The target was a NadR/Ttd14 AAA domain-containing protein from Chloroflexota: MPFKHDPPLIGIVGVCSSGKSTLIIELQRLGYSCRHIAQEHSYVPNMWQRLTNPDILIYLSASYETTLARRKLNWTLREYQIQLDRLEHAREQAHIHINTDLLTVPEVVKTAKEHIDRFLFLQN

The starting design was a 66-residue minibinder: PSIRETRNEFFAVAPELLDDAGLTPEQNEKLGLAILEEAGATPDQLEDFAEEFDAFIKEYERRKNQ

Backbone model:
């Protein structure tokens, strides 16, 4: 299958404080075409696909406890669960899943890069 | 009309769509996205709309529960 975008587009989704912004910045510095998709804020379960339709979807996960520790989020477990529910379709369809609870920024970037490069190689 | 004007007009009628027409939040968001896409909104503007719509629904529900 040909790529949907030229260059191939990486979409990144996940709950607030899962590490999306940092990963995007680092992947962009490495030369990848990538962007955040605000699926965690949408009532449309497949918004990420309808609007952006990336070639590679990365799902970042973090536990509720981790989200509290990383930022001064004034949010409840219920608000966290609502974001998880909104992300269900993306989580099921994502090509790459990374839990960031126990990983440093360099480790997350390394993991993402390895999976992206393997995916791009196999599609050629 | 500009994308901002189109967005503002949508939010002006969105409460009526929920109250009178019986749209769910999902149906209402889909309609807003479709209108903005037809008007030429960029992906970034559509993402901004999704975040704004979520905040709108939270406020709408807060007012209905008072």
């Amino acid at each position: 299958m040909p790529f949907k975008h030229d260059p191939p587009l990486i979409g990144i989704v996940g709950v607030c404080s899962s590490g999306k912004s940092t990963l995007i910045i680092e992947l962009q510095r490495l030369g990848y075409s990538c962007r955040h998709i605000a699926q965690e804020h949408s009532y449309v379960p497949n918004m990420w696909q309808r609007l952006t339709n990336p070639d590679i979807l990365i799902y970042l996960s973090a536990s509720y406890e981790t989200t509290l520790a990383r930022r001064k989020l004034n949010w409840t477990l219920r608000e966290y669960q609502i974001q998880l529910d909104r992300l269900e379709h993306a989580r099921e369809q994502a090509h790459i899943h990374i839990n960031t609870d126990l990983l440093t920024v360099p480790e997350v970037v390394k993991t993402a890069k390895e999976h992206i490069d393997r995916f791009l190689f196999l599609q050629n | 009309p500009s994308i901002r004007e189109t967005r503002n007009e949508f939010f002006a009628v969105a409460p009526e769509l929920l109250d009178d027409a019986g749209l769910t939040p999902e149906q209402n968001e889909k309609l807003g996205l479709a209108i903005l896409e037809e008007a030429g909104a960029t992906p970034d503007q559509l993402e901004d709309f999704a975040e704004e719509f979520d905040a709108f629904i939270k406020e709408y529900e807060r007012r209905k529960n008072q």

The site centred on a target loop carrying S42, Y43, V44 and P45, with H41, L51 and R86 on nearby helices and R35 on a strand leading to I37 and A38. The binder laid its second helix against the loop, while its third helix ran from target R35 to Y43 and R86. All structures and binding changes here came from a model's assessment of each variant's interface, not from measurement. Each variant was compared with the reference, the best design up to that point.

## Variant 1: position 43

P to Y at position 43, in the third helix, was predicted to impair binding. The binder's proline had only grazed target R35, so there was little direct contact to lose. With tyrosine, the binder could not be placed reliably on the target. The bulky ring may have been hard to accommodate beside R35.

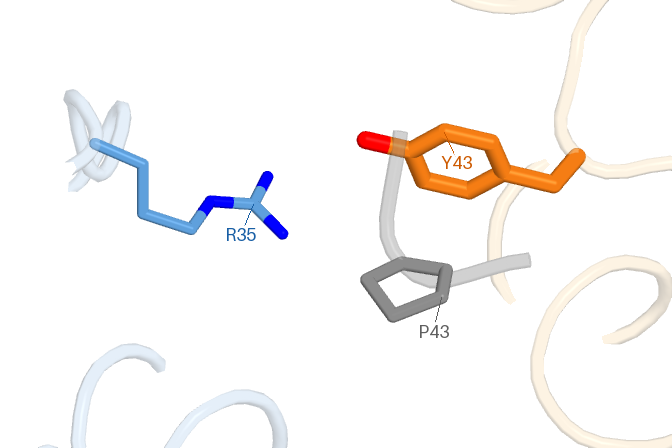
P to Y at position 43, overlaid on the reference pose near target R35, with the old side chain gray, the new one orange and target residues blue. Throughout, dashed lines are the polar contacts of just the one model drawn; the text counts only contacts that most of the models share.

## Variant 2: positions 26 and 57

Combining E to R at position 26 with I to W at position 57 gave a large predicted loss. Binder E26 had rested against target Y43, V44 and P45, and binder I57 against Y43, so both substitutions bore on the same loop. No dependable pose emerged. The charge reversal, the added bulk or both could have been responsible.

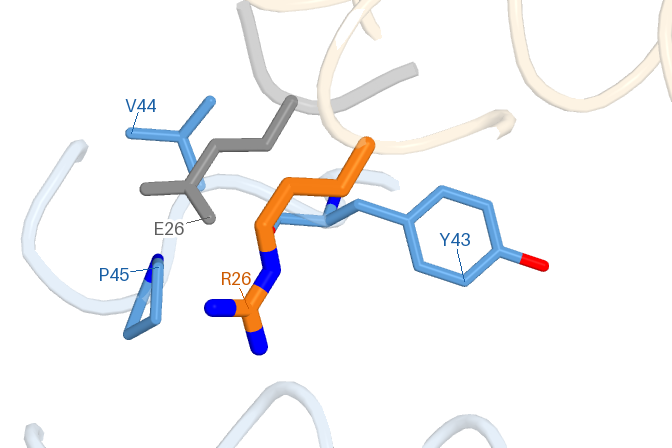
E to R at position 26, with target Y43, V44 and P45.

## Variant 3: position 54

With D to I at position 54, predicted binding was much weaker. This third-helix aspartate had packed against target Y43, hydrogen-bonded to it and formed a salt bridge with target R86. Isoleucine can make neither polar interaction, which probably explains why the binder's placement became uncertain.

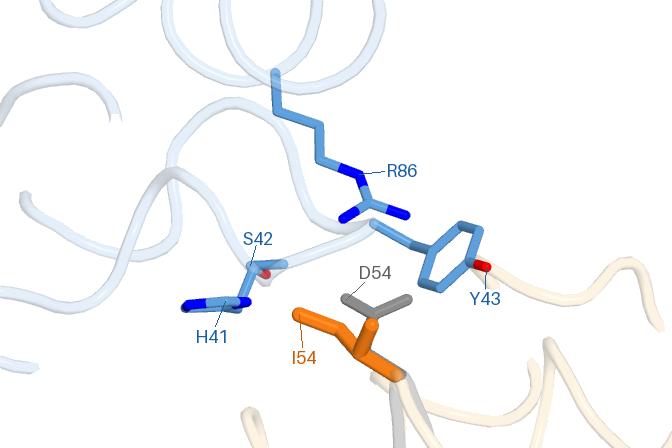
D to I at position 54, overlaid on the reference pose, with target H41, S42, Y43 and R86.

## Variant 4: position 50

A to T at position 50 was predicted to be strongly deleterious. The alanine, on the third helix, had made only glancing contact with target H41 and M47, and the variant yielded no convincing complex. A small residue can matter by letting a helix approach closely, and the branched threonine may have prevented that. Threonine also favors helices less than alanine does.

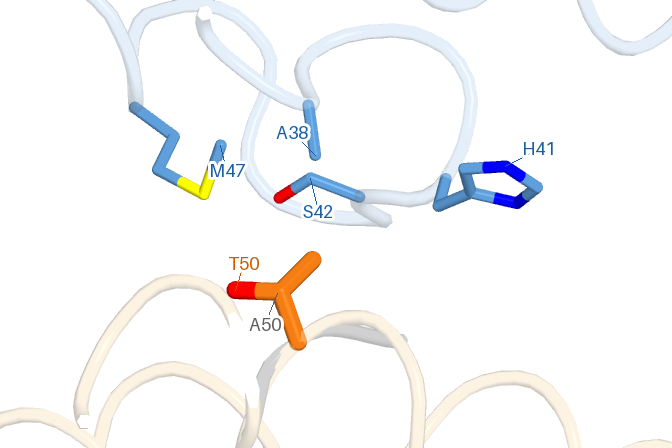
A to T at position 50, overlaid on the reference pose, with target A38, H41, S42 and M47.

## Variant 5: positions 26 and 54

A variant carrying E to W at position 26 and D to W at position 54 underperformed badly in silico. Large rings replaced both the glutamate lying along the target loop and the aspartate engaging target Y43 and R86, and no reliable binding mode remained. Given variant 3, losing D54 might have been enough, so the effect of tryptophan at position 26 stayed unresolved.

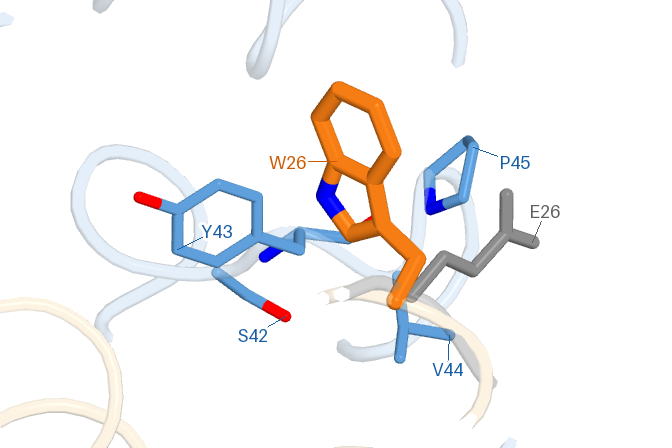
E to W at position 26, overlaid on the reference pose, with target S42, Y43, V44 and P45.

## Variant 6: positions 30 and 43

Combining K to L at position 30 with P to E at position 43 gave a large predicted gain. On the second helix, L30 kept the lysine's contact with target V44 and also packed against target R50. On the third, E43 formed a salt bridge with target R35, which proline had hardly reached. Both changes plausibly suited these arginines, one removing a nearby positive charge and the other supplying a negative one, but their contributions were not separated. This variant replaced the starting design as the reference.

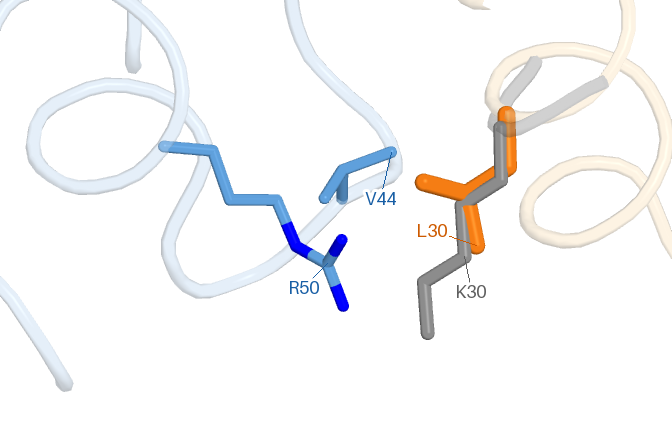
K to L at position 30, with target V44 and R50.

## Variant 7: position 26

E to Q at position 26 was predicted to be neutral. Glutamine still lay against target Y43 and V44, although the contact with P45 dropped away. Since glutamine is close to glutamate in shape but uncharged, the negative charge appeared dispensable here. The reference kept E26.

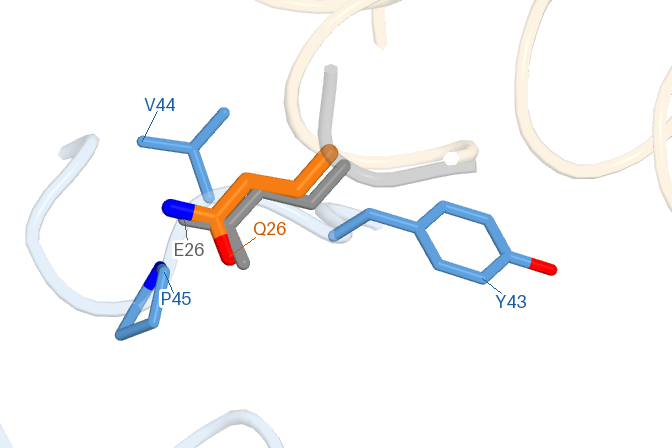
E to Q at position 26, with target Y43, V44 and P45.

## Variant 8: position 26

Predicted binding was far weaker after E to K at position 26. Lysine packed against target Y43, V44 and P45 just as glutamate had, so the contacts alone did not explain the loss. Set beside the glutamine result, it suggested that positive charge was unwelcome, perhaps because the site carried several arginines. That reading also fitted variant 2.

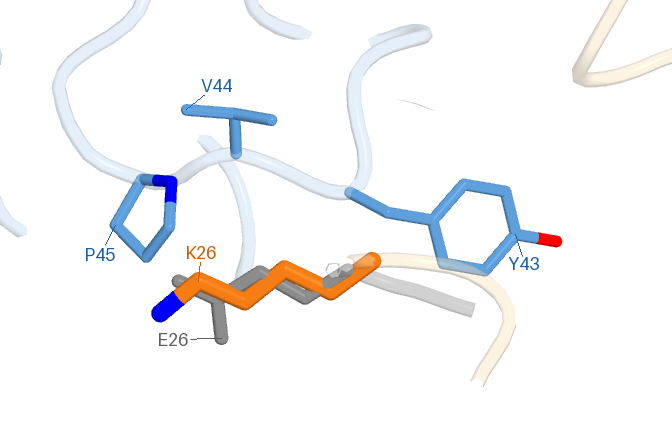
E to K at position 26, with target Y43, V44 and P45.

## Variant 9: position 57

I to R at position 57 underperformed the reference in silico. Both side chains packed against target Y43 from the third helix, so no contact partner was lost. The compact, nonpolar isoleucine may simply have offered the ring a better surface than a flexible, positively charged arginine could.

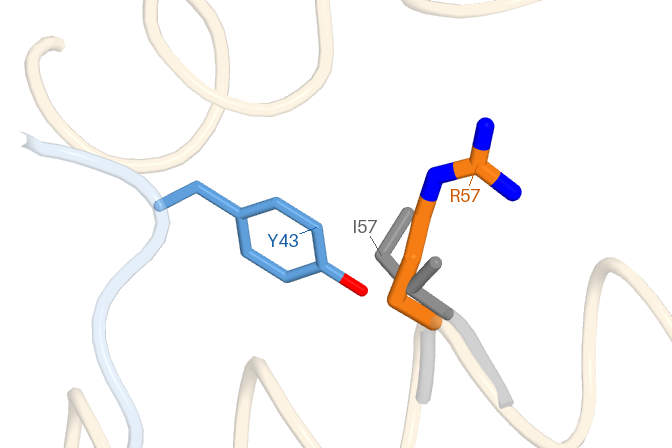
I to R at position 57, with target Y43.

## Variant 10: position 44

D to Y at position 44 left predicted binding essentially unchanged. The aspartate's salt bridge with target R35 gave way to tyrosine packing on the same arginine, while binder E47, a turn along the third helix, picked up a salt bridge to it. These new interactions may have offset the lost one. The substitution was not carried forward.

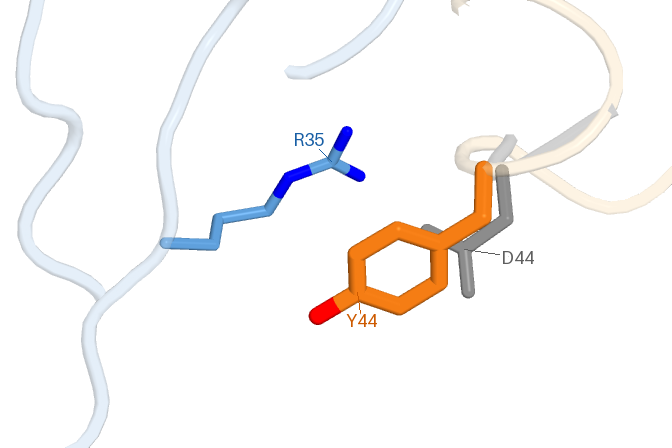
D to Y at position 44, with target R35.

## Variant 11: position 54

A large predicted loss followed D to G at position 54. In the current reference, the aspartate hydrogen-bonded to target H41, packed against H41 and Y43, and paired with R86. Glycine retained only a faint contact with Y43 and may also have loosened the helix. With isoleucine and glycine both so costly, the likeliest common cause was the missing carboxylate.

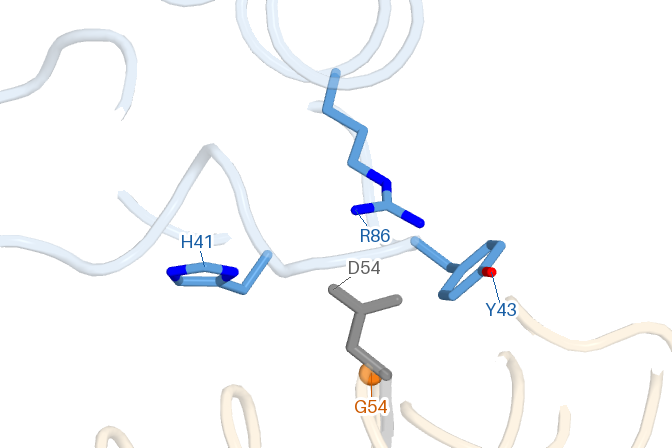
D to G at position 54, with target H41, Y43 and R86.

## Variant 12: position 53

F to H at position 53 was predicted to improve binding. Phenylalanine had packed against target Y43 from the third helix, whereas histidine only brushed it, so the contacts offered no clear explanation. Possibly a smaller, more polar ring left the tyrosine more room among its other binder neighbours. H53 joined L30 and E43 in the reference.

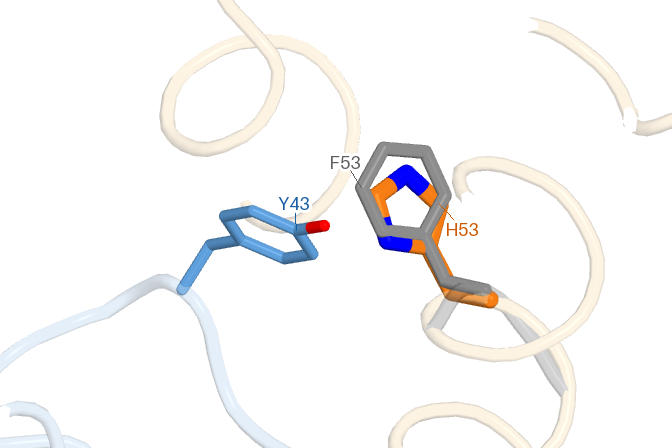
F to H at position 53, with target Y43.

## Variant 13: position 47

With E to Q at position 47, predicted binding was stronger. Glutamine preserved the packing on target I37 and the hydrogen bond to the A38 backbone, and added packing on target M47 and a hydrogen bond to T52. Elsewhere, binder L33 came to rest against target L51. An amide can both donate and accept hydrogen bonds and is less costly to bury than a carboxylate, which probably suited this partly nonpolar spot. Q47 was carried into the reference.

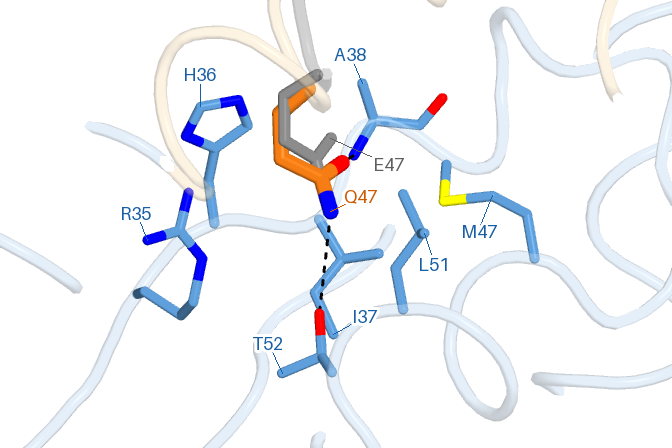
E to Q at position 47, with target residues including I37, A38, M47, L51 and T52.

## Variant 14: position 19

D to E at position 19 produced neither a predicted gain nor a loss. The position lay on the binder's first helix, and neither side chain made lasting contact with the target. Little effect would be expected from lengthening an acid away from the interface, and the reference stayed as it was.

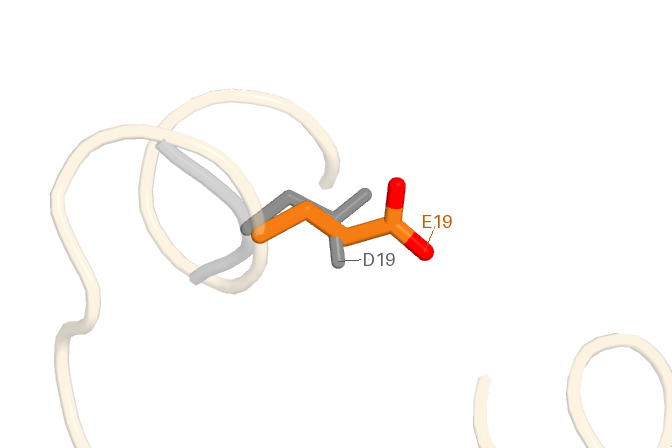
D to E at position 19, with no target residue near enough to be drawn.

## Variant 15: position 46

L to N at position 46 was predicted to be deleterious. The third-helix leucine had packed against target L51, which asparagine scarcely reached. Exchanging a hydrophobic side chain for a polar one likely gave up useful burial of that target leucine.

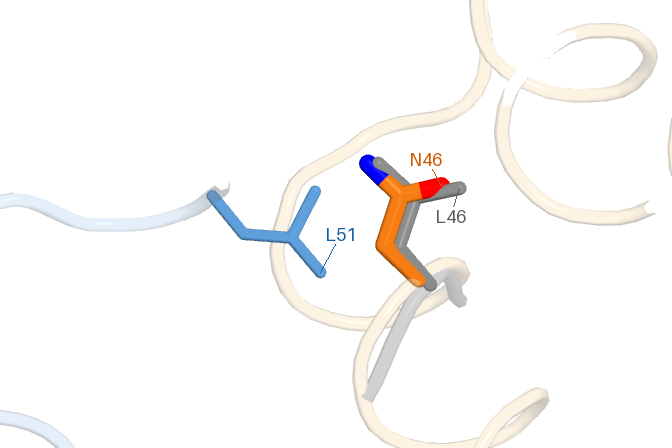
L to N at position 46, with target L51.

## Variant 16: position 58

K to R at position 58 performed about as well as the reference in silico. The lysine, on the third helix, had formed a salt bridge with target E79, whereas arginine found no steady partner. Binder D54 meanwhile regained packing on target Y43. Either that compensated or the salt bridge had contributed little. K58 was retained.

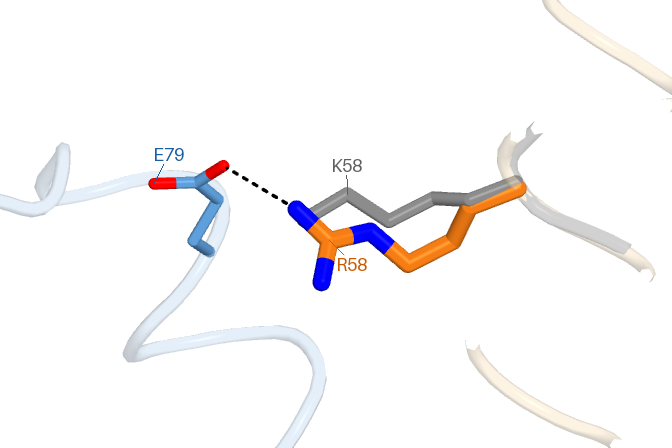
K to R at position 58, with target E79.

## Variant 17: position 51

E to T at position 51 was predicted to be neutral. Threonine packed against target H41 as glutamate had, suggesting that this contact needed neither length nor charge. The same residue had been very costly next door at position 50, where there was presumably less room. The reference kept E51.

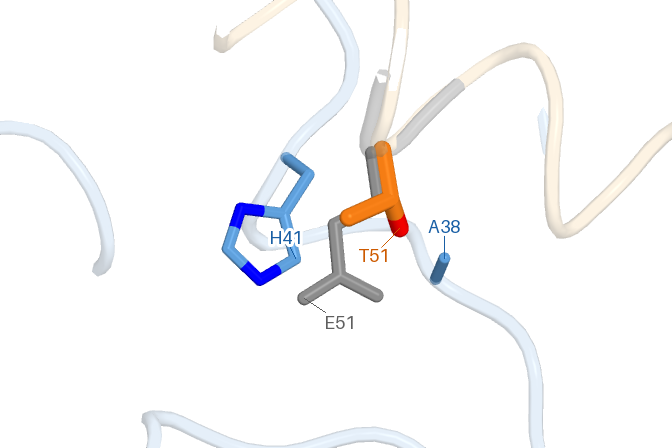
E to T at position 51, with target A38 and H41.

## The resulting design

The best design was variant 13, whose predicted binding was far stronger than that of the start. It carried K to L at position 30, P to E at position 43, E to Q at position 47 and F to H at position 53. Its interface was modelled with confidence, and binder E43 both paired with target R35 and hydrogen-bonded to T52.

Its sequence was: PSIRETRNEFFAVAPELLDDAGLTPEQNELLGLAILEEAGATEDQLQDFAEEHDAFIKEYERRKNQ

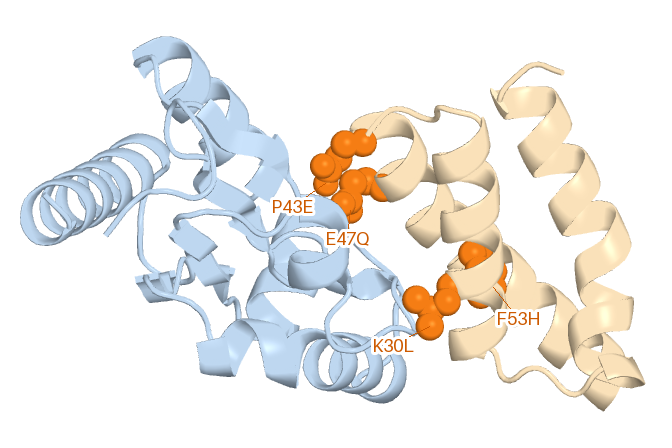
The whole final complex, with the target pale blue, the binder pale orange and the side chains that differ from the start as orange spheres.

## What the predictions favored

On the binder's third helix, the predictions favored aspartate at position 54, facing target H41 and R86, a small alanine at 50, and glutamine at 47 to hydrogen-bond with the target's A38 backbone and T52. Around these, they preferred aliphatic side chains at 46 and 57, against target L51 and Y43 respectively, and histidine over phenylalanine at 53. Leucine at 30, against target V44 and R50, and glutamate at 43, against target R35, were favored as a pair. Along the target loop, binder position 26 accepted glutamate or glutamine, while positions 19, 44, 51 and 58 each tolerated the one alternative tried.

The predictions argued most strongly against replacing binder D54, putting threonine at 50 or placing a positive charge at 26. Tyrosine at 43, asparagine at 46 and arginine at 57 brought smaller but clear predicted losses.